The target is a VapC family toxin of a type II toxin-antitoxin system from Sphingomonadales.

Target sequence: MIIIDTSTWVDHFRGIDTLLDSPPVQSVRRLLHPFVYGELLLSGLPKNSAVREILQDLQMAPIAEPSEVAAFIEWAGLAGTGVGYVDAHLLVSARMLENGRLLTQDRNLMAQAQRLDMAYQP

Starting nanobody, numbered sequentially along the chain: QVQLVESGGGLVQAGGSLRLSCTASGRSFLLLDMAWFRQAPGKEREFLATVTASSGSTYYMDSVKGRFTISRDKGKNTVYLQMDSLKPEDTAVYYCTAAWRVTDPPLYWGQGTQVTVSS

Predicted structure:
């Protein structure tokens, strides 16, 4: 199972790359994180049925409690790494899943996901 | 908070098998690496096996590799230790533990379950 970060979704919908259409990504179960969904809405994604249909067909990822994310941030040493709070939530949510991984193209988030053995690298 | 309760210990003859279970409570269980330790009388605690939270990867000490199998069911909040080809030197109290990483000191310990292997 994979969680996909906001910027990777944005790149896909803008047609910047075909990563999410690739066989390695299409062959795994993809979950939509509720906070990623919120960020996509704020980014001004079109209200057309195509983008909304893609997002509506995804299962939602679990949301960790704020105290659990705070404990993870401290343990994993995420302060000062360039990882944002939503990104920390994505890492924790992926860790809650059976064999959960994070797909991202953001350099800072990728570096932390790799260090924590949580990166999905198709 | 995570709470850990072991079960499945008992008396078994050499060459026999046992399956230990560790039932966890608390959502933080999903975030933690799980491990089994044992302590024989008069000995220090000994790490045996771990299953990671991030990838579900498993690691075993040489003394138990090939005989013991750790597994995890996150849906049931349970960690198992399947112990096959048991030897008298496997006699110990077995503890389930949880940590952010197996190399960290355990955050939580179970109360332990006795395993006795007779010759």
């Amino acid at each position: 199972m994979i969680i996909i970060d906001t910027s990777t979704w944005v790149d896909h919908f803008r047609g910047i790359d075909t990563l999410l259409d690739s066989p390695p990504v299409q062959s795994v179960r993809r979950l939509l994180h509720p906070f990623v969904y919120g960020e996509l809405l704020l980014s001004g994604l079109p209200k057309n049925s195509a983008v909304r249909e893609i997002l509506q067909d995804l299962q939602m990822a679990p949301i960790a409690e704020p105290s659990e994310v705070a404990a993870f941030i401290e343990w994993a040493g995420l302060a000062g790494t360039g990882v944002g709070y939503v990104d920390a939530h994505l890492l924790v949510s992926a860790r809650m899943l059976e064999n959960g991984r994070l797909l991202t193209q953001d350099r800072n988030l990728m570096a932390q996901a790799q260090r924590l053995d949580m990166a999905y690298q198709p | 908070q995570v709470q850990l309760v072991e079960s499945g210990g008992g008396l078994v003859q050499a060459g026999g098998s046992l399956r230990l279970s560790c039932t966890a409570s608390g959502r933080s269980f999903l975030l933690l690496d799980m491990a089994w330790f044992r302590q024989a009388p008069g000995k220090e605690r000994e790490f045996l096996a771990t299953v990671t939270a991030s990838s579900g990867s498993t690691y075993y000490m040489d003394s138990v590799k090939g005989r013991f199998t750790i597994s995890r069911d996150k849906g049931k909040n349970t960690v198992y230790l399947q112990m096959d080809s048991l030897k008298p030197e496997d006699t110990a109290v077995y503890y389930c533990t949880a940590a952010w990483r197996v190399t960290d000191p355990p955050l939580y310990w179970g109360q332990g379950t006795q395993v006795t292997v007779s010759s």

All structures and effects described here were computed, and none was measured in an experiment.

## Round 1: R27Y + D104P

The binder's R27, in CDR1, formed a salt bridge with target E65 and a hydrogen bond to the backbone of I63. Its D104, in CDR3, hydrogen-bonded to target W75. In our computational screen, R27Y + D104P was predicted to weaken binding greatly. The variant could not be placed reliably on the target. Tyrosine lacks arginine's charge and a proline side chain cannot hydrogen-bond, so either mutation may have been responsible.

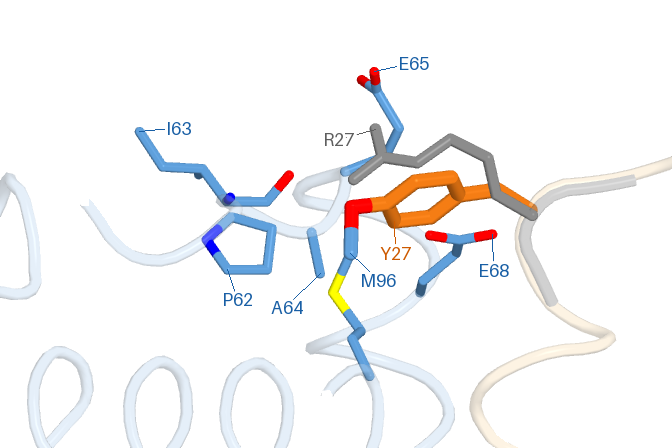
R27Y beside target I63, E65 and E68, with the old side chain in gray, the new one in orange and target residues in blue. Dashes in these pictures mark polar contacts in a single prediction; some don't hold up in repeat predictions, and the text doesn't count them.

## Round 2: L31V + R101K

L31 in CDR1 nestled among the target's helical residues E68, V92, R95 and M96, and its backbone hydrogen-bonded to R95. Binder R101 in CDR3 lay against target W75. For binding to the target, L31V + R101K was predicted to be detrimental. No dependable binding mode emerged. Valine may be too short to fill leucine's place, although its effect cannot be separated from the lysine's.

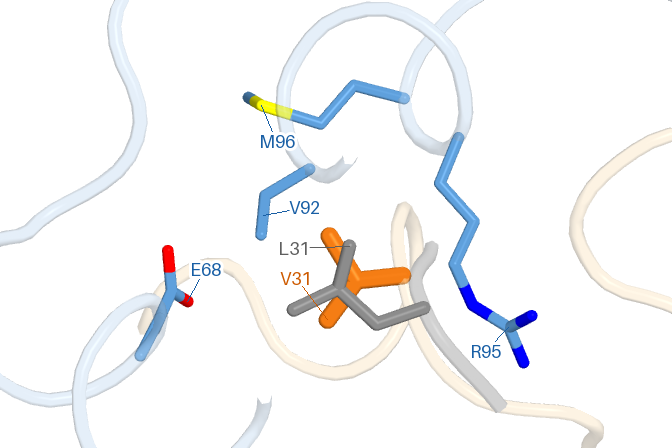
L31V among target E68, V92, R95 and M96.

## Round 3: W100L

The binder's W100, in CDR3, covered A71, F72 and W75 on a target helix and made a backbone hydrogen bond to R95. W100L lowered the predicted affinity and left the binder's position uncertain. Leucine is also hydrophobic, which suggests that this aromatic patch needs the breadth of the indole ring as well as a nonpolar partner.

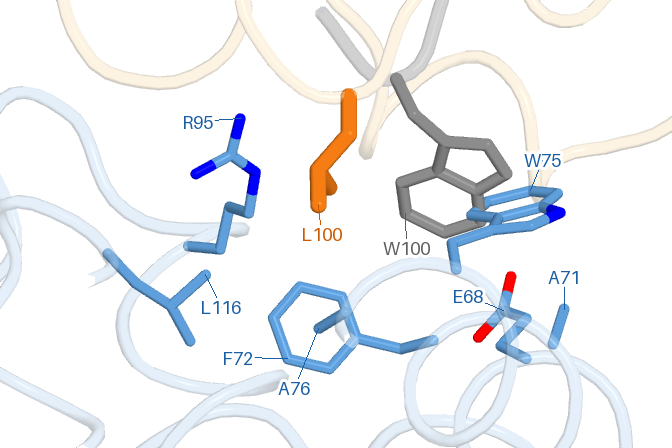
W100L next to target A71, F72, W75 and R95.

## Round 4: L31W + G56T + W100Q

Binder L31 and W100 held their hydrophobic patches on the target helices, while G56 in CDR2 only grazed target N99. Upon L31W + G56T + W100Q, the complex was predicted to form far less readily. No trustworthy arrangement was found. Tryptophan may crowd position 31, and polar glutamine is probably a poor partner for target F72 and W75, but neither was tested alone.

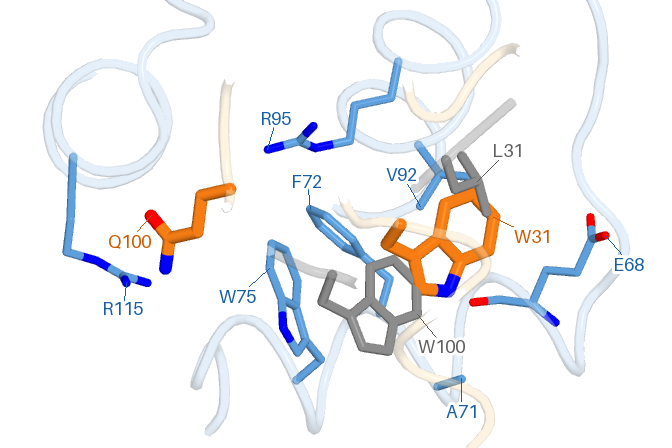
L31W and W100Q with target E68, F72, W75, V92 and R95.

## Round 5: L30K + D33T + S54I

In CDR1, L30 rested on target M96 and D33 formed a salt bridge with R95. S54 in CDR2 lightly brushed the target around R95, G100 and D117. Our calculations predicted that L30K + D33T + S54I would weaken binding, so the starting nanobody remained the best design so far. The variant had no well-defined placement. A charge beside M96, the missing salt bridge or added bulk at position 54 could each have contributed.

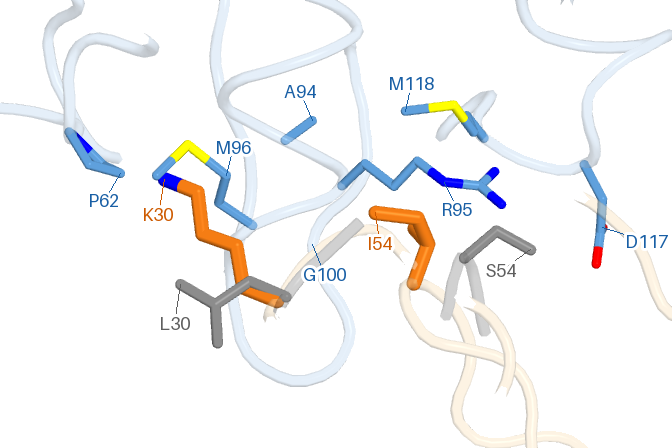
S54I and L30K, laid onto the earlier design's pose, near target R95, M96, G100 and D117.

## Round 6: S28F + S54G + R101S

S28 in CDR1 hydrogen-bonded to target E68 through both side chain and backbone. Binder S54 made only light contact, and binder R101 leaned on target W75. For modelled binding, S28F + S54G + R101S was beneficial, and this variant became the best design so far.

F28 gave up the hydrogen bonds and settled against target A71, while G54 and S101 made only faint contact. Elsewhere, binder R27 gained a salt bridge with E68 and framework residue K74 a backbone hydrogen bond to target E98, while W100 lost its bond to R95. The new nonpolar contact may have helped, as may the extra room at position 54.

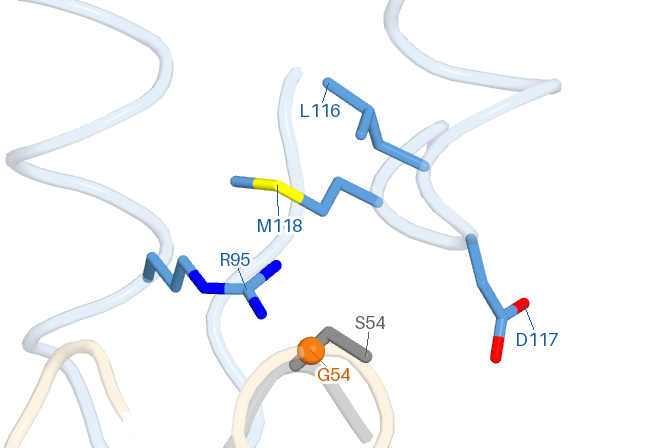
S54G beside target R95, L116, D117 and M118.

## Round 7: F28S

This mutation restored serine where the binder's F28 lay against target A71. F28S reduced the predicted affinity and was not kept. Serine hydrogen-bonded to E68 again, binder L31 regained contact with E68, and G54 formed backbone bonds with target R95 and N99. However, R27 lost its contacts with E68 and M96, and S55 its bond to D117. In this setting, a ring at position 28 appeared to be worth more than serine's hydrogen bond.

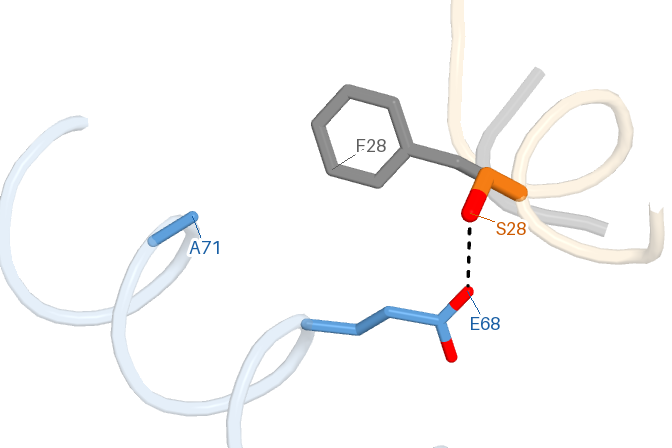
F28S with target E68 and A71.

## Round 8: F28H + L31M

Binder F28 contacted target A71, and L31 sat against V92, R95 and M96. Upon F28H + L31M, the complex was predicted to form more readily, making this the best design so far.

H28 only skimmed target E68, while M31 reached E68, V92 and M96 and kept the backbone bond to R95. Binder G54 gained a backbone bond with target G100, K74 came against L97, and W100 recovered its bond to R95, though R27 lost the E68 salt bridge. Flexible, unbranched methionine may have let the binder seat better, but this round could not divide the credit.

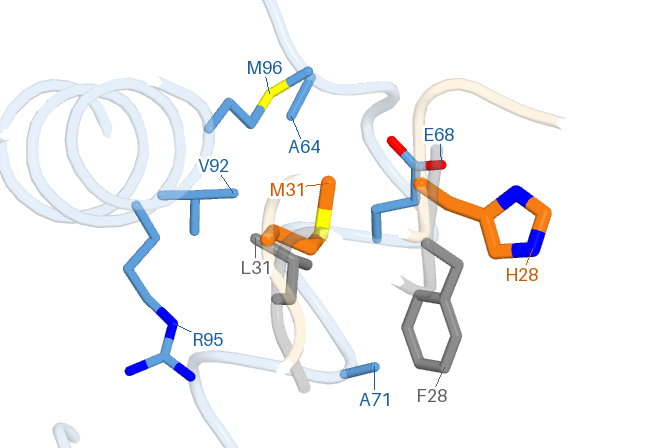
L31M and F28H near target E68, A71, V92, R95 and M96.

## Round 9: L30D + D33P + S57D

Binder L30 touched target M96, D33 paired with R95, and S57 in CDR2 sat at the fringe of D117. In the computed comparison, L30D + D33P + S57D weakened binding sharply. No credible complex was obtained. All the mutations were plausible liabilities: a charge against methionine, a proline in place of a salt bridge, and an acid close to another acid.

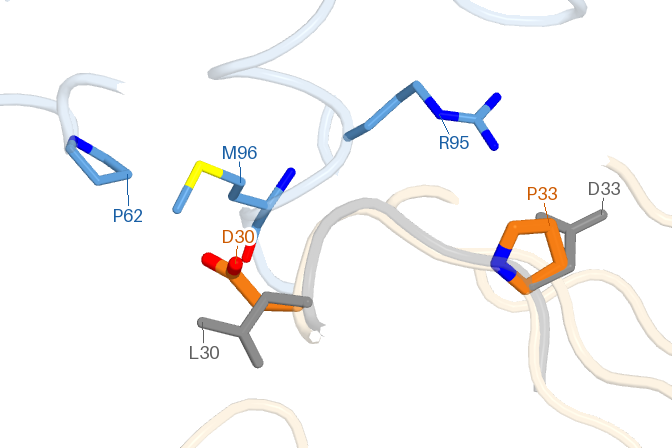
L30D and D33P, laid onto the earlier design's pose, with target P62, R95 and M96.

## Round 10: M31L + G54S + S55T

Binder M31 lay among target E68, V92 and M96, and G54 bonded to the backbone of G100. S55 in CDR2 touched the target's R101 and hydrogen-bonded to D117. For predicted binding, M31L + G54S + S55T was detrimental, and the round 8 design was retained.

L31 kept methionine's partners and also touched R95. S54 lost the bond to G100, and T55 contacted D117 without a hydrogen bond. Binder H28 gained a backbone bond to E68, while K74 left L97. A looser fit of CDR2 may account for part of the decline.

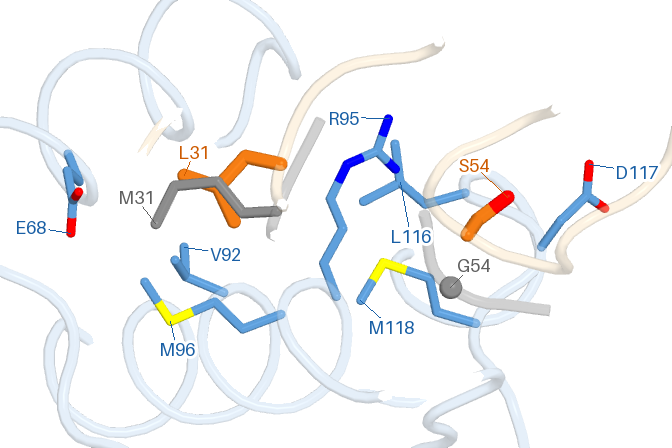
M31L and G54S with target E68, V92, R95, M96 and D117.

## Round 11: L30Y

The binder's L30 made a nonpolar contact with target M96. L30Y alone cut the predicted affinity steeply, and the binder could no longer be positioned with confidence. Tyrosine's long, rigid ring may not fit here. Together with the lysine and aspartate variants, this suggests a preference for a medium-sized aliphatic residue.

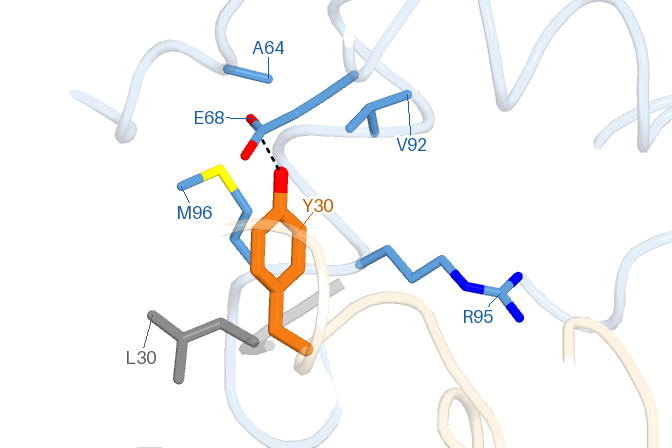
L30Y near target A64, E68, V92 and M96.

## Round 12: D33G

The binder's D33 formed a salt bridge with target R95. Upon D33G, the complex was expected to form much less readily, and its geometry was unresolved. Glycine removes the carboxylate and may also loosen CDR1. Since the threonine and proline variants lacked the charge too, the salt bridge is the simplest shared explanation.

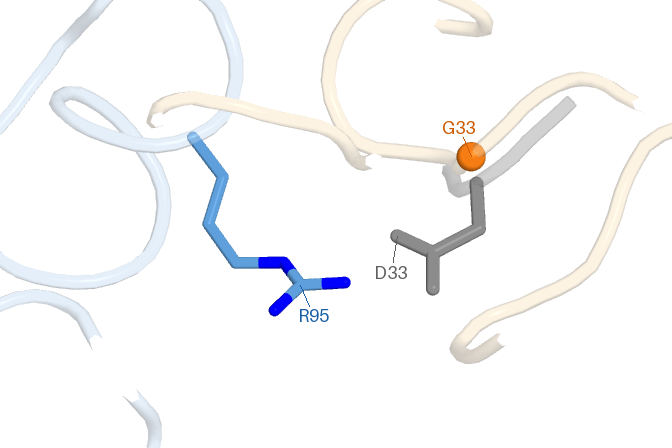
D33G opposite target R95.

## Round 13: S55M

The binder's S55 hydrogen-bonded to target D117 and touched the target's R101. In our screen, S55M was predicted to strengthen binding, and it was carried into the best design so far. Methionine gave up the hydrogen bond and lay against both residues. Its long side chain probably covers their nonpolar portions better than serine or threonine can, and an exposed hydrogen bond often adds little because water competes for it.

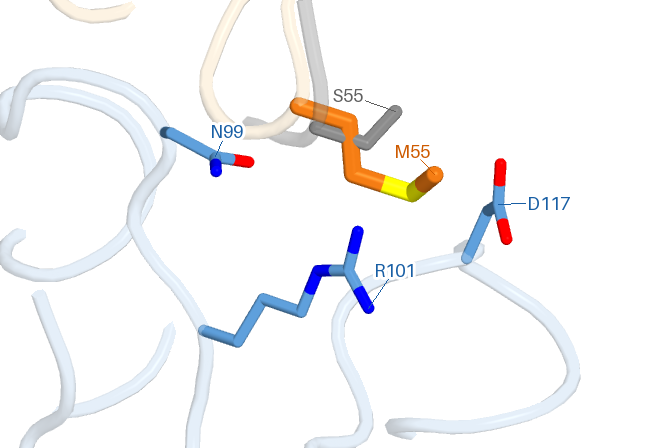
S55M with target N99, R101 and D117.

## Round 14: G54E + W100P + S101N

Binder G54 now made backbone-to-backbone hydrogen bonds with target R95, N99 and G100. Binder W100 covered A71, F72 and W75, and S101 also touched W75. For computed binding, G54E + W100P + S101N was highly detrimental. The variant found no convincing position. Glutamate may obstruct the close approach of the backbones, and proline removes the indole and constrains CDR3, so the cause could not be narrowed to one mutation.

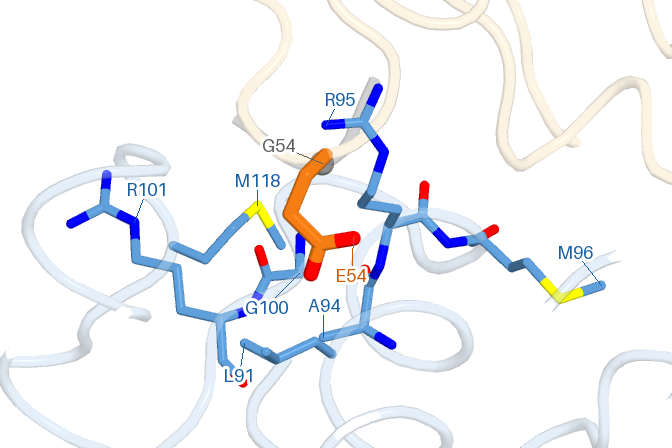
G54E, laid onto the earlier design's pose, near target A94, R95, G100 and M118.

## Round 15: M31L

Binder M31 contacted target E68, V92 and M96, with a backbone bond to R95. M31L on its own lowered the predicted affinity greatly. Leucine kept those contacts and also touched R95, and binder R27 regained its salt bridge with E68. However, L30 lost M96, and G54 lost its bonds with target N99 and G100. Branched leucine may shift how the neighboring loops sit, which supports a role for methionine in round 8. The contacts do not explain why this drop exceeded that of round 10.

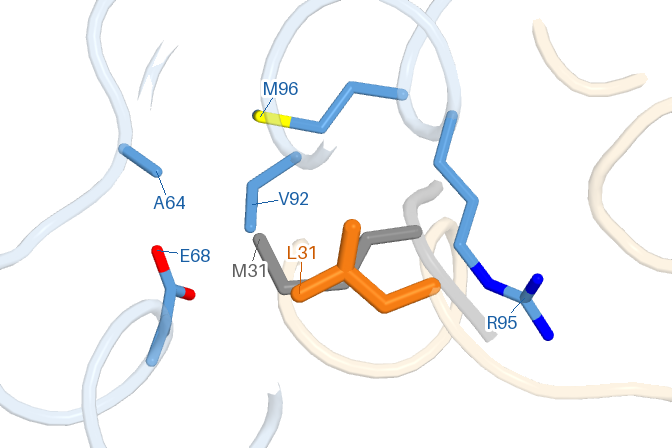
M31L among target A64, E68, V92, R95 and M96.

## Round 16: R27G + A53G

Binder R27 hydrogen-bonded to the backbone of target I63, and A53 in CDR2 rested against R95. Upon R27G + A53G, the complex was predicted to form far less readily. No reliable placement resulted. Each glycine removes a contacting side chain and adds flexibility, and either could have destabilized the interface.

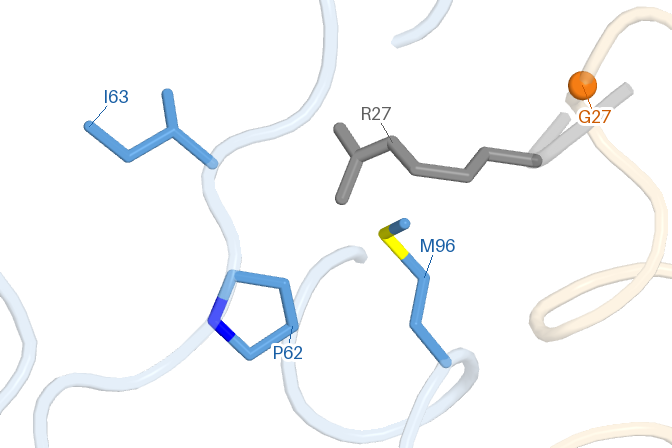
R27G, laid onto the earlier design's pose, with target P62, I63 and M96.

## What this target wants from a binder

The best design overall came from round 13 and carried S28H + L31M + S54G + S55M + R101S. It was predicted to bind far better than the starting nanobody, with moderate confidence in the modelled interface.

Final sequence: QVQLVESGGGLVQAGGSLRLSCTASGRHFLMLDMAWFRQAPGKEREFLATVTAGMGSTYYMDSVKGRFTISRDKGKNTVYLQMDSLKPEDTAVYYCTAAWSVTDPPLYWGQGTQVTVSS

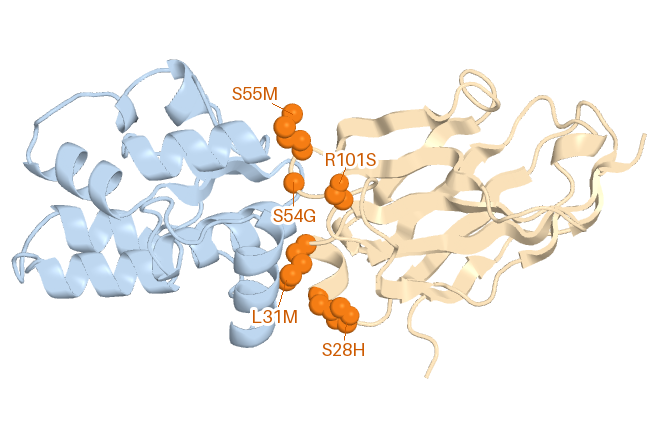
The final complex, with the target in pale blue, the binder in pale orange and side chains that differ from the start as orange spheres.

The predictions favor a binder built around target R95 and the nonpolar helical surfaces nearby. Single mutations gave the clearest support for an acidic residue at binder position 33 to pair with R95, tryptophan at 100 over A71, F72 and W75, and leucine at 30 against M96. They also favored flexible methionines at 31, beside V92 and M96, and at 55, across the target's R101 and D117. At 28, near E68 and A71, phenylalanine did better than serine, and histidine served in the final design.

Glycine at 54 appears to suit close backbone pairing with the target, though it was never tested alone. Binder R27, A53, K74, S101 and D104 supplied further contacts whose individual value is unknown. The predictions argue against losing the charge at 33, shrinking W100, or placing tyrosine at 30 or leucine at 31. Less directly, they discourage charges at 30 and larger side chains at 54.